Client: The target is a DUF1902 domain-containing protein from Acetobacteraceae: MTKFTIRAHWDTDARVWWAESEDVPGLVAEAETHEALIADLRMIVPELLMLNTPEVHHDRMIMSIISDQAEEVSYA

The starting minibinder is: MSKEEKKKEKRDKKRRKLKIKMAKLIIEYGRERFKGNPEAQELLDLADEMVDAAKNKDVGDLKELVDQVRALYMLLLKKFGPENQ

Backbone model:
Amino acid sequence: MTKFTIRAHWDTDARVWWAESEDVPGLVAEAETHEALIADLRMIVPELLMLNTPEVHHDRMIMSIISDQAEEVSYA
Amino acid sequence: MSKEEKKKEKRDKKRRKLKIKMAKLIIEYGRERFKGNPEAQELLDLADEMVDAAKNKDVGDLKELVDQVRALYMLLLKKFGPENQ
């Protein structure tokens, strides 16, 4: 089992999620929703892993997504 | 200009900056991965020029820019990666 940490960031002005990872070199993705971001990552991450480290065989690959979203709040 | 049009314009500008940032991030990964490979660095120089040209345009969707730079990075991996000794 191999775990790859992906960091997702909500950009409040752009109103998109974007992702990057030091564990998956070359990975960037963006989407308007967190669900769409995960769907894109499921497609992109395995391809990059196969190309980045073709000599490594991963029996089980897990994306660990750490998401950061800062929201301004105010009293009602 | 309406409040809704101003919000959309600000959002579009931020999304454009984000796409340029993402494209440059891929290029940075490529430069480190293929450090010492002049042919790869030359291709990455062209990608940097493409990003800079896109940054200077007033209009246009930058979605293809990130896709094109990612495709270049994947091509570099296929051409110069560990399997091509």
């Amino acid at each position: 089992m191999t775990k790859f940490t992906i960091r997702a960031h909500w950009d409040t002005d752009a109103r998109v999620w974007w992702a990057e990872s030091e564990d998956v070199p070359g990975l960037v993705a963006e989407a308007e929703t967190h669900e769409a971001l995960i769907a894109d990552l499921r497609m992109i991450v395995p391809e990059l892993l196969m190309l980045n480290t073709p000599e490594v065989h991963h029996d089980r690959m897990i994306m660990s997504i750490i998401s950061d979203q800062a929201e301004e709040v105010s009293y009602a | 200009m309406s409040k809704e049009e101003k919000k959309k314009e600000k959002r579009d500008k931020k999304r454009r900056k984000l796409k340029i940032k993402m494209a440059k991030l891929i290029i940075e990964y490529g430069r480190e991965r293929f450090k010492g490979n002049p042919e790869a660095q030359e291709l990455l120089d062209l990608a940097d020029e493409m990003v800079d040209a896109a940054k200077n345009k007033d209009v246009g969707d930058l979605k293809e820019l990130v896709d094109q730079v990612r495709a270049l990075y994947m091509l570099l991996l296929k051409k110069f990666g560990p399997e091509n000794q």

Consultant: All structures and binding effects here are computed estimates, untested by experiment.

Client: In trial 1, binder K10 pairs with target D13, while binder R70 touches target I44 and hydrogen-bonds to the V28 backbone. Can I order K10N and R70I without losing binding?

Consultant: No, predicted binding drops. N10 leaves target D13, and I70 merely rests against target V28. Losing the salt bridge or the backbone bond could explain it.

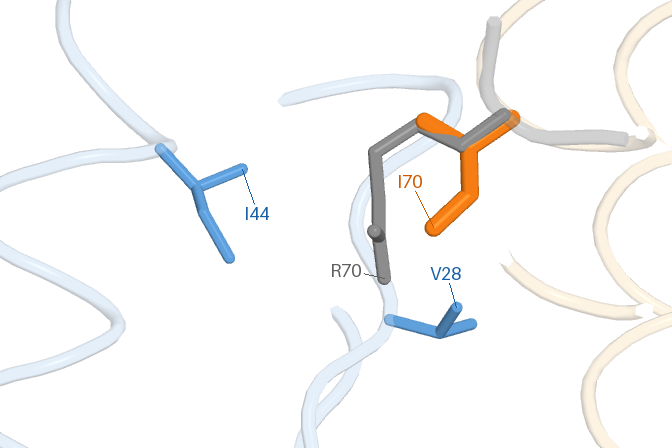
R70I beside target V28 and I44, with the old side chain gray, the new orange and the target blue. Dashes in these pictures mark polar contacts in a single prediction; a bond that most other predictions lack is treated as absent in the text.

Client: What is the expected outcome of K19Y, M74E and L77E? Binder K19 pairs with target E30; M74 and L77 cover target E47, L48, L51 and N52.

Consultant: Probably greatly diminished binding, in a different pose. Y19 hydrogen-bonds to target E30, but neither glutamate holds a contact. Negative charge likely suits this leucine-rich helix poorly.

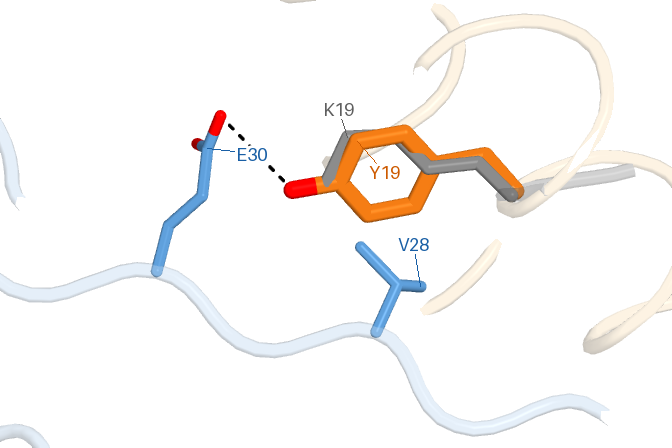
K19Y near target V28 and E30, with the parent overlaid on the new pose.

Client: Would Y29S with Y73F improve our hit? Both tyrosines touch target P25; Y73 also meets target G26 and L48 and hydrogen-bonds to N52.

Consultant: No, the prediction is a lateral change. F73 keeps the packing without the hydrogen bond, and S29 only grazes the target, so neither that bond nor the Y29 ring seems essential.

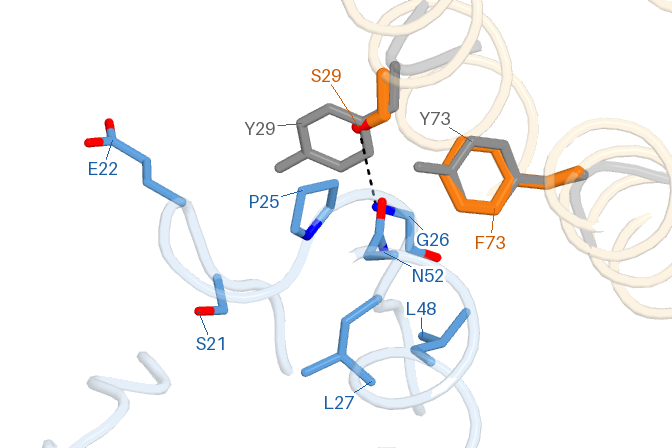
Y73F and Y29S around target P25, G26, L48 and N52.

Client: Binder L18 lies against target W18, and P82 against target P54. Can I safely order L18Q and P82A?

Consultant: No, modelled binding drops sharply. Both contacts fade, and binder K21 and M22 also leave target W18. Its indole ring probably prefers a nonpolar neighbor, though P82A may contribute.

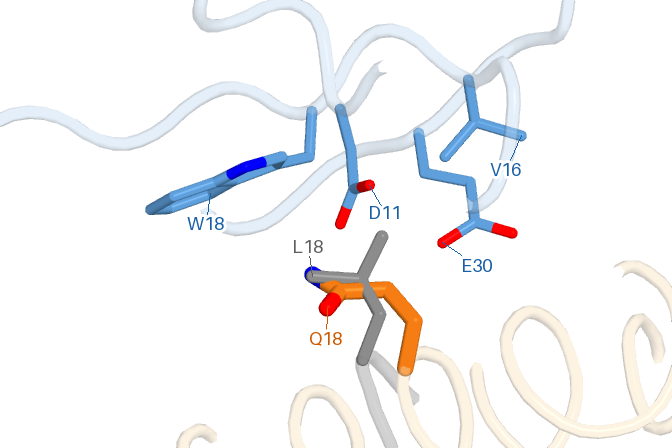
L18Q near target D11, W18 and E30.

Client: What should I expect from Y29W and K78Q, where the old residues touch target P25 and L51, respectively?

Consultant: Binding is predicted to stay about the same. The larger W29 spans target E22, P25 and G26, and Q78 retains target L51. Lost contacts with target I44 and P54 may offset the wider coverage.

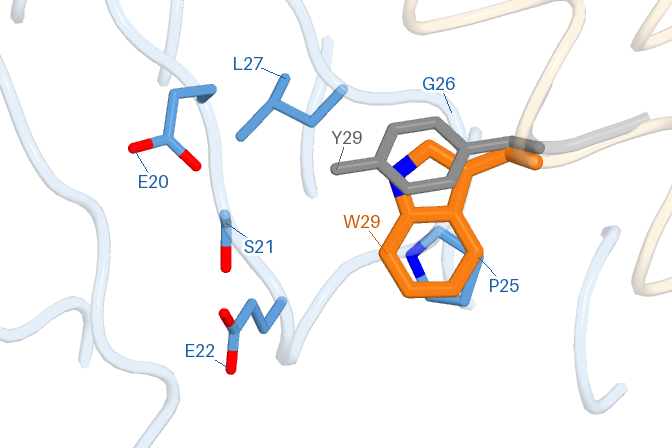
Y29W beside target E22, P25 and G26.

Client: Would R15E, L18M and K19Y improve on the parent? Binder R15 bonds to the target's A14 and R15 backbone and pairs with its E32; L18 and K19 meet target W18 and E30.

Consultant: No, a large predicted setback, with no reliable pose. Removing positive charges facing target glutamates is a plausible cause.

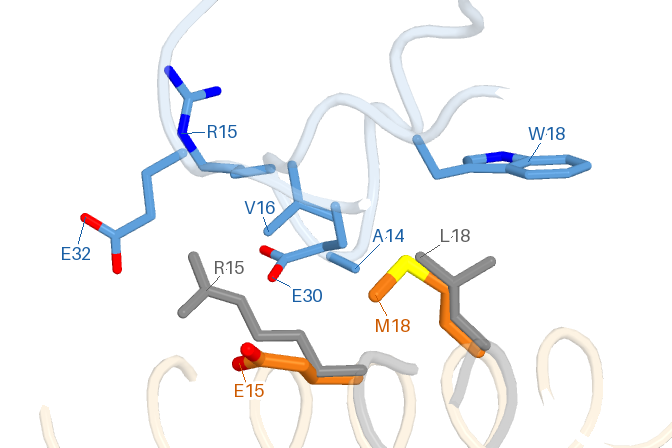
R15E and L18M near target A14, W18 and E32.

Client: Can I order R15M, R33M and R70G without worry? Binder R15 and R70 grip the target backbone, while R33 grazes target N52.

Consultant: No, expected binding falls steeply, and the binder's placement is uncertain. Neither methionine nor glycine can supply arginine's side-chain hydrogen bonds, which may be why.

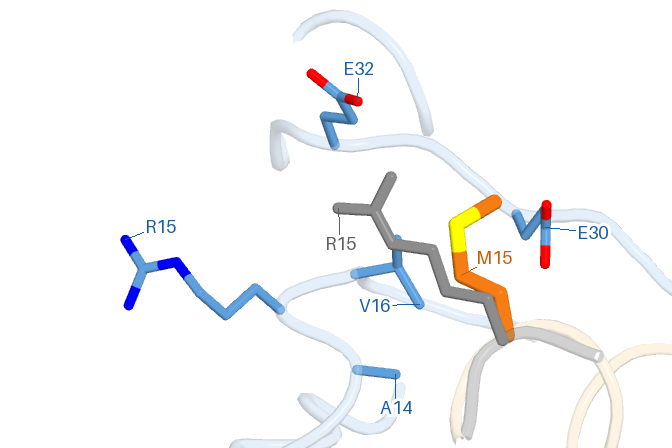
R15M near target A14, R15 and E32, with the variant overlaid on the parent's pose.

Client: What is predicted for L18R, I26A, Y29T and E83I? The old residues touch target W18, V28, P25 and P54, in that order.

Consultant: Probably much weaker binding, with no dependable modelled arrangement. Losing so much nonpolar surface from the binder's first helix may be responsible.

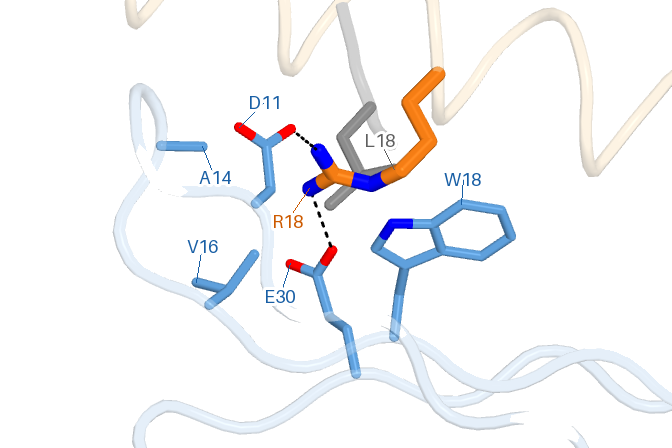
L18R near target D11, W18 and E30.

Client: Would swapping in K19R and Y29W help? The old residues meet target E30 and P25.

Consultant: Yes, a predicted improvement, and this becomes the parent. R19 keeps the salt bridge to target E30, and W29 covers target E22, P25 and G26. Since Y29W was neutral alongside K78Q, arginine's broader charged group may matter, but neither replacement is isolated.

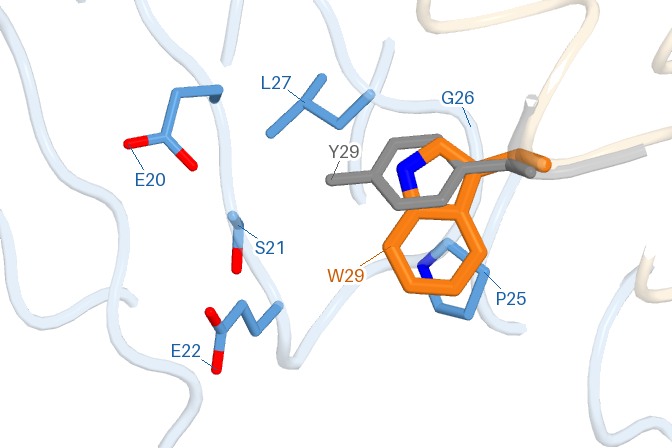
Y29W near target E22, P25 and G26.

Client: Binder R33 skims target N52, and L77 rests on target L51 and N52. Are R33K and L77D safe to order?

Consultant: No, predicted binding drops heavily. K33 hydrogen-bonds to target N52, but D77 hardly reaches the target. As with L77E, an acid seems unwelcome beside target L51.

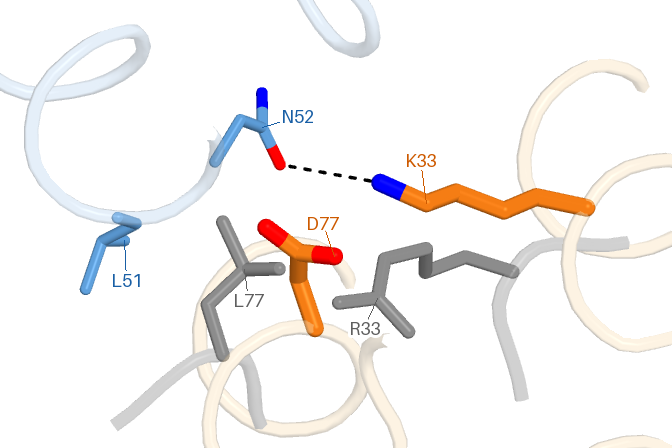
L77D and R33K beside target L51 and N52.

Client: What should K10F, R11H, R70K and Y73L do? Binder K10 and R11 meet target D13 through R15; R70 holds target V28 and I44; Y73 spans target P25, G26, L48 and N52.

Consultant: Diminished binding is expected. H11 and K70 bond to the target backbone, but F10 cannot form a salt bridge, and L73 retains only target G26. Since F73 was tolerated, losing the ring may matter.

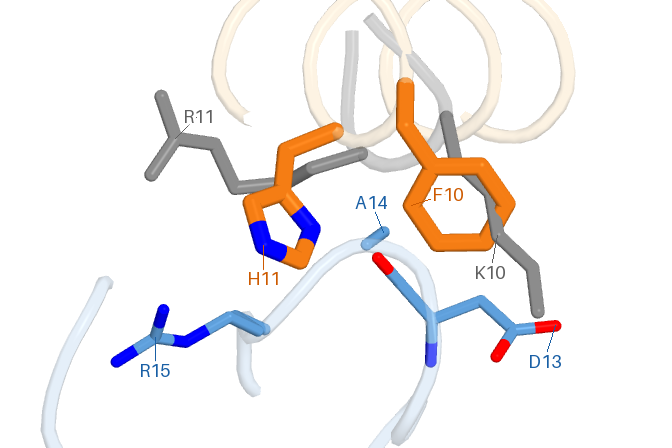
R11H and K10F beside target D13, A14 and R15.

Client: Would L18E, M22L and W29E improve our hit? Binder L18 touches target W18, M22 spans target W18, V28 and E30, and W29 covers the target's P25 loop.

Consultant: No, a major predicted setback. L22 preserves its contacts, but E18 approaches target D11, probably repelling it, and E29 only brushes the loop.

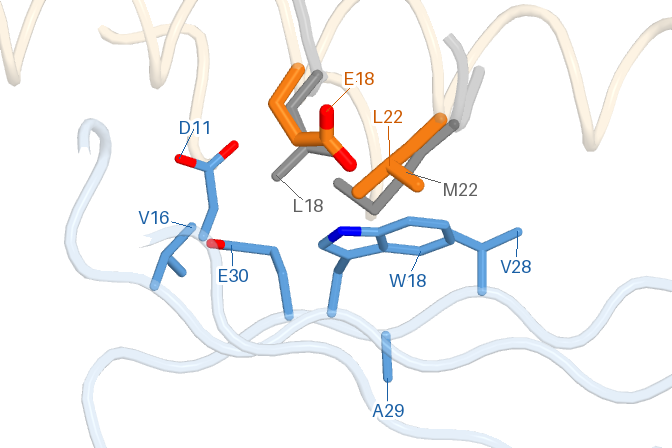
M22L and L18E near target D11, W18, V28 and E30.

Client: Can I order I26V, E28K and L77A without losing binding? Binder I26 touches target V28, L77 meets target L51 and N52, and E28 has no lasting contact.

Consultant: Yes, binding is predicted to improve, and all three carry forward. V26 retains target V28, A77 retains target L51, and binder R33 now hydrogen-bonds to target N52. Alanine may make room for R33, while K28 may suit the acidic target.

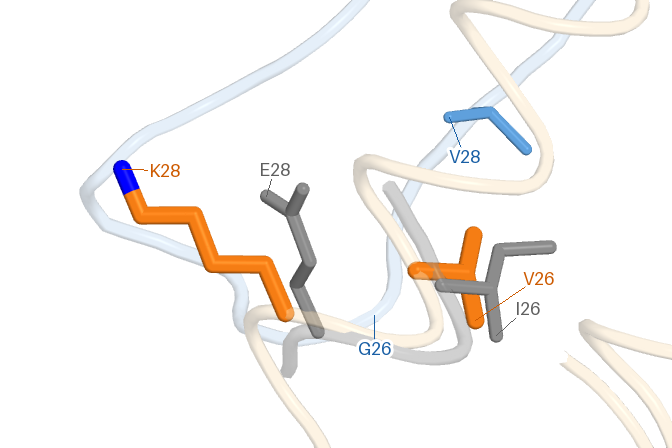
I26V and E28K with target G26 and V28.

Client: What is the outlook for R11L, L25Y, R33W and A77P? Binder R11 touches target A14 and R15, L25 meets target E20, R33 bonds to target L51 and N52, and A77 touches that leucine.

Consultant: Much weaker binding is expected. L11 keeps its contacts and Y25 bonds to target E20, but W33 trades its hydrogen bonds for contact with target P25. P77 may also distort the binder's third helix.

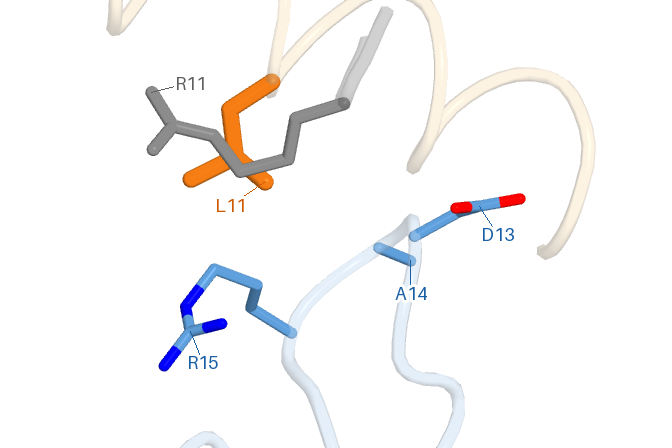
R11L beside target D13, A14 and R15.

Client: Would R11Q and V26E beat the parent? The arginine lies against target A14 and R15, the valine against target V28.

Consultant: No, a predicted setback. Both replacements keep those partners, so contacts don't explain it. Placing a charge against nonpolar target V28 may be costly.

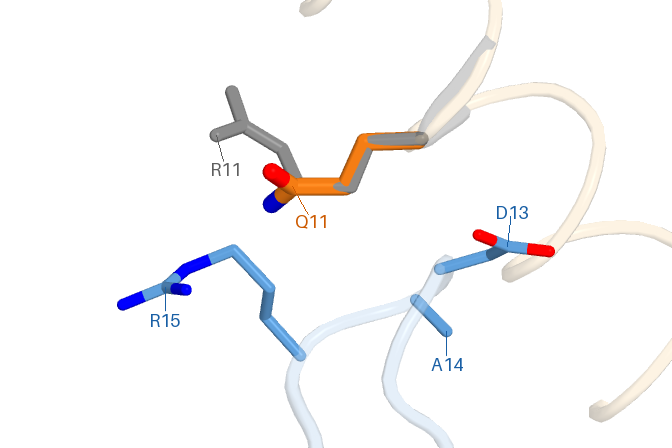
R11Q beside target D13, A14 and R15.

Client: Binder L25 touches target E20, and D67 has no regular partner. Can I safely order L25I and D67K?

Consultant: Yes, modelled binding improves, giving a new parent. I25 reaches target W18 and V28, plausibly a better hydrophobic fit. K67 makes no stable contact but may improve the overall charge match.

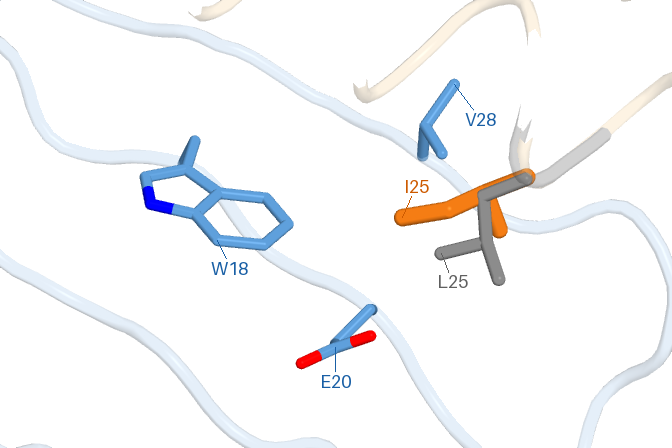
L25I among target W18, E20 and V28.

Client: What is expected from K14R, Q41M, A54L and V59P? Only K14 consistently touches the target, at D13 and A14.

Consultant: Improved binding is predicted, and all four are kept. R14 adds a salt bridge to target D11, though binder R15 loses its bridge to target E32. The new pairing may explain the gain; the other replacements stay off the interface but could act indirectly.

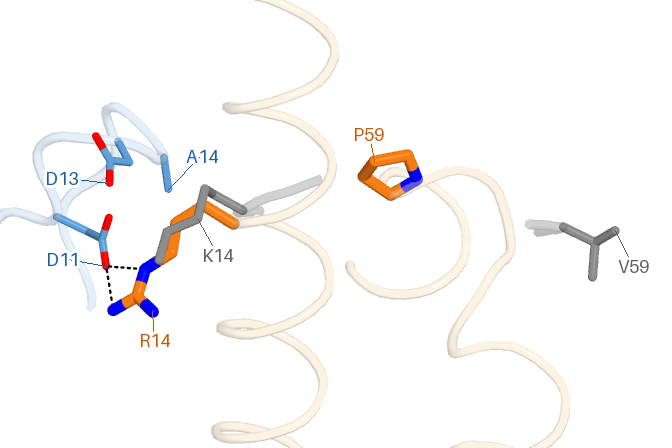
K14R and V59P with target D11, D13 and A14.

Client: Would V66I and R70Y improve our hit? Binder V66 grazes target V28, while R70 bonds to that residue's backbone and touches target I44.

Consultant: No, a large predicted setback. I66 stays peripheral, and Y70 keeps the bond while adding packing against target V28 and L48. However, binder I25 leaves target W18 and Y73 leaves target P25, so the rigid ring may disturb the wider fit.

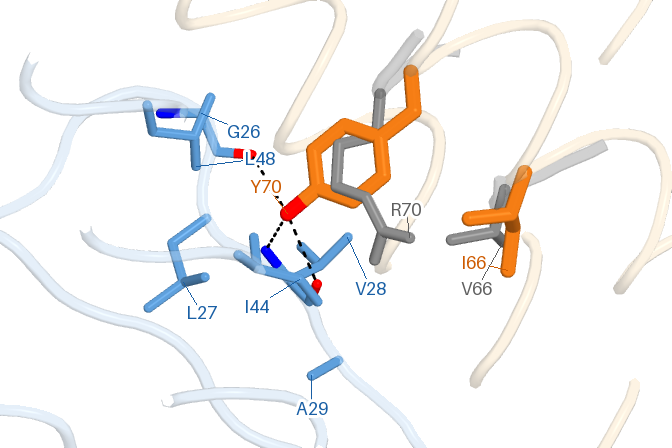
R70Y and V66I near target V28, I44 and L48.

Client: Which design is best overall?

Consultant: The one carrying K14R, K19R, L25I, I26V, E28K, Y29W, Q41M, A54L, V59P, D67K and L77A, predicted to bind far better than the start: MSKEEKKKEKRDKRRRKLRIKMAKIVIKWGRERFKGNPEAMELLDLADEMVDALKNKDPGDLKELVKQVRALYMLLAKKFGPENQ

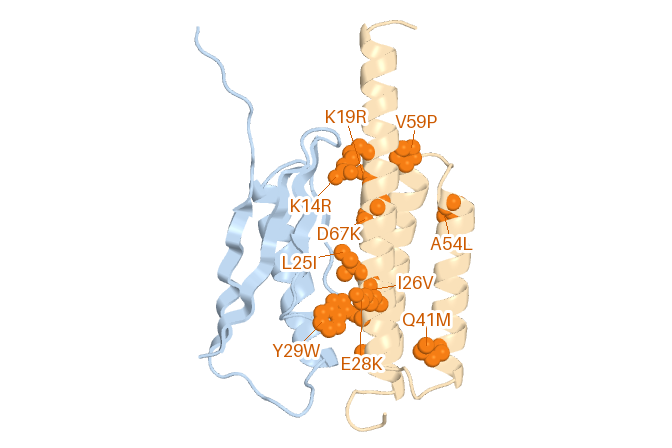
The final complex, with the target pale blue, the binder pale orange and changed side chains as orange spheres.

Client: What does this target want from a binder?

Consultant: Replacements came in groups, so individual preferences are inferences. The predictions favor positive side chains at binder positions 10, 14 and 19, facing target D13, D11 and E30, and arginines at 15, 33 and 70 for hydrogen bonds to the target backbone.

They also favor nonpolar binder L18, M22, I25 and V26 over target W18 and V28, an aromatic ring at binder 73, and M74 against target L48 and L51. Binder W29 covers the target's P25 loop, though that position seems more forgiving, and alanine suffices at 77. They disfavor acids at binder 26, 74 and 77, polar residues at 18, proline at 77, and giving up binder R15 or R70.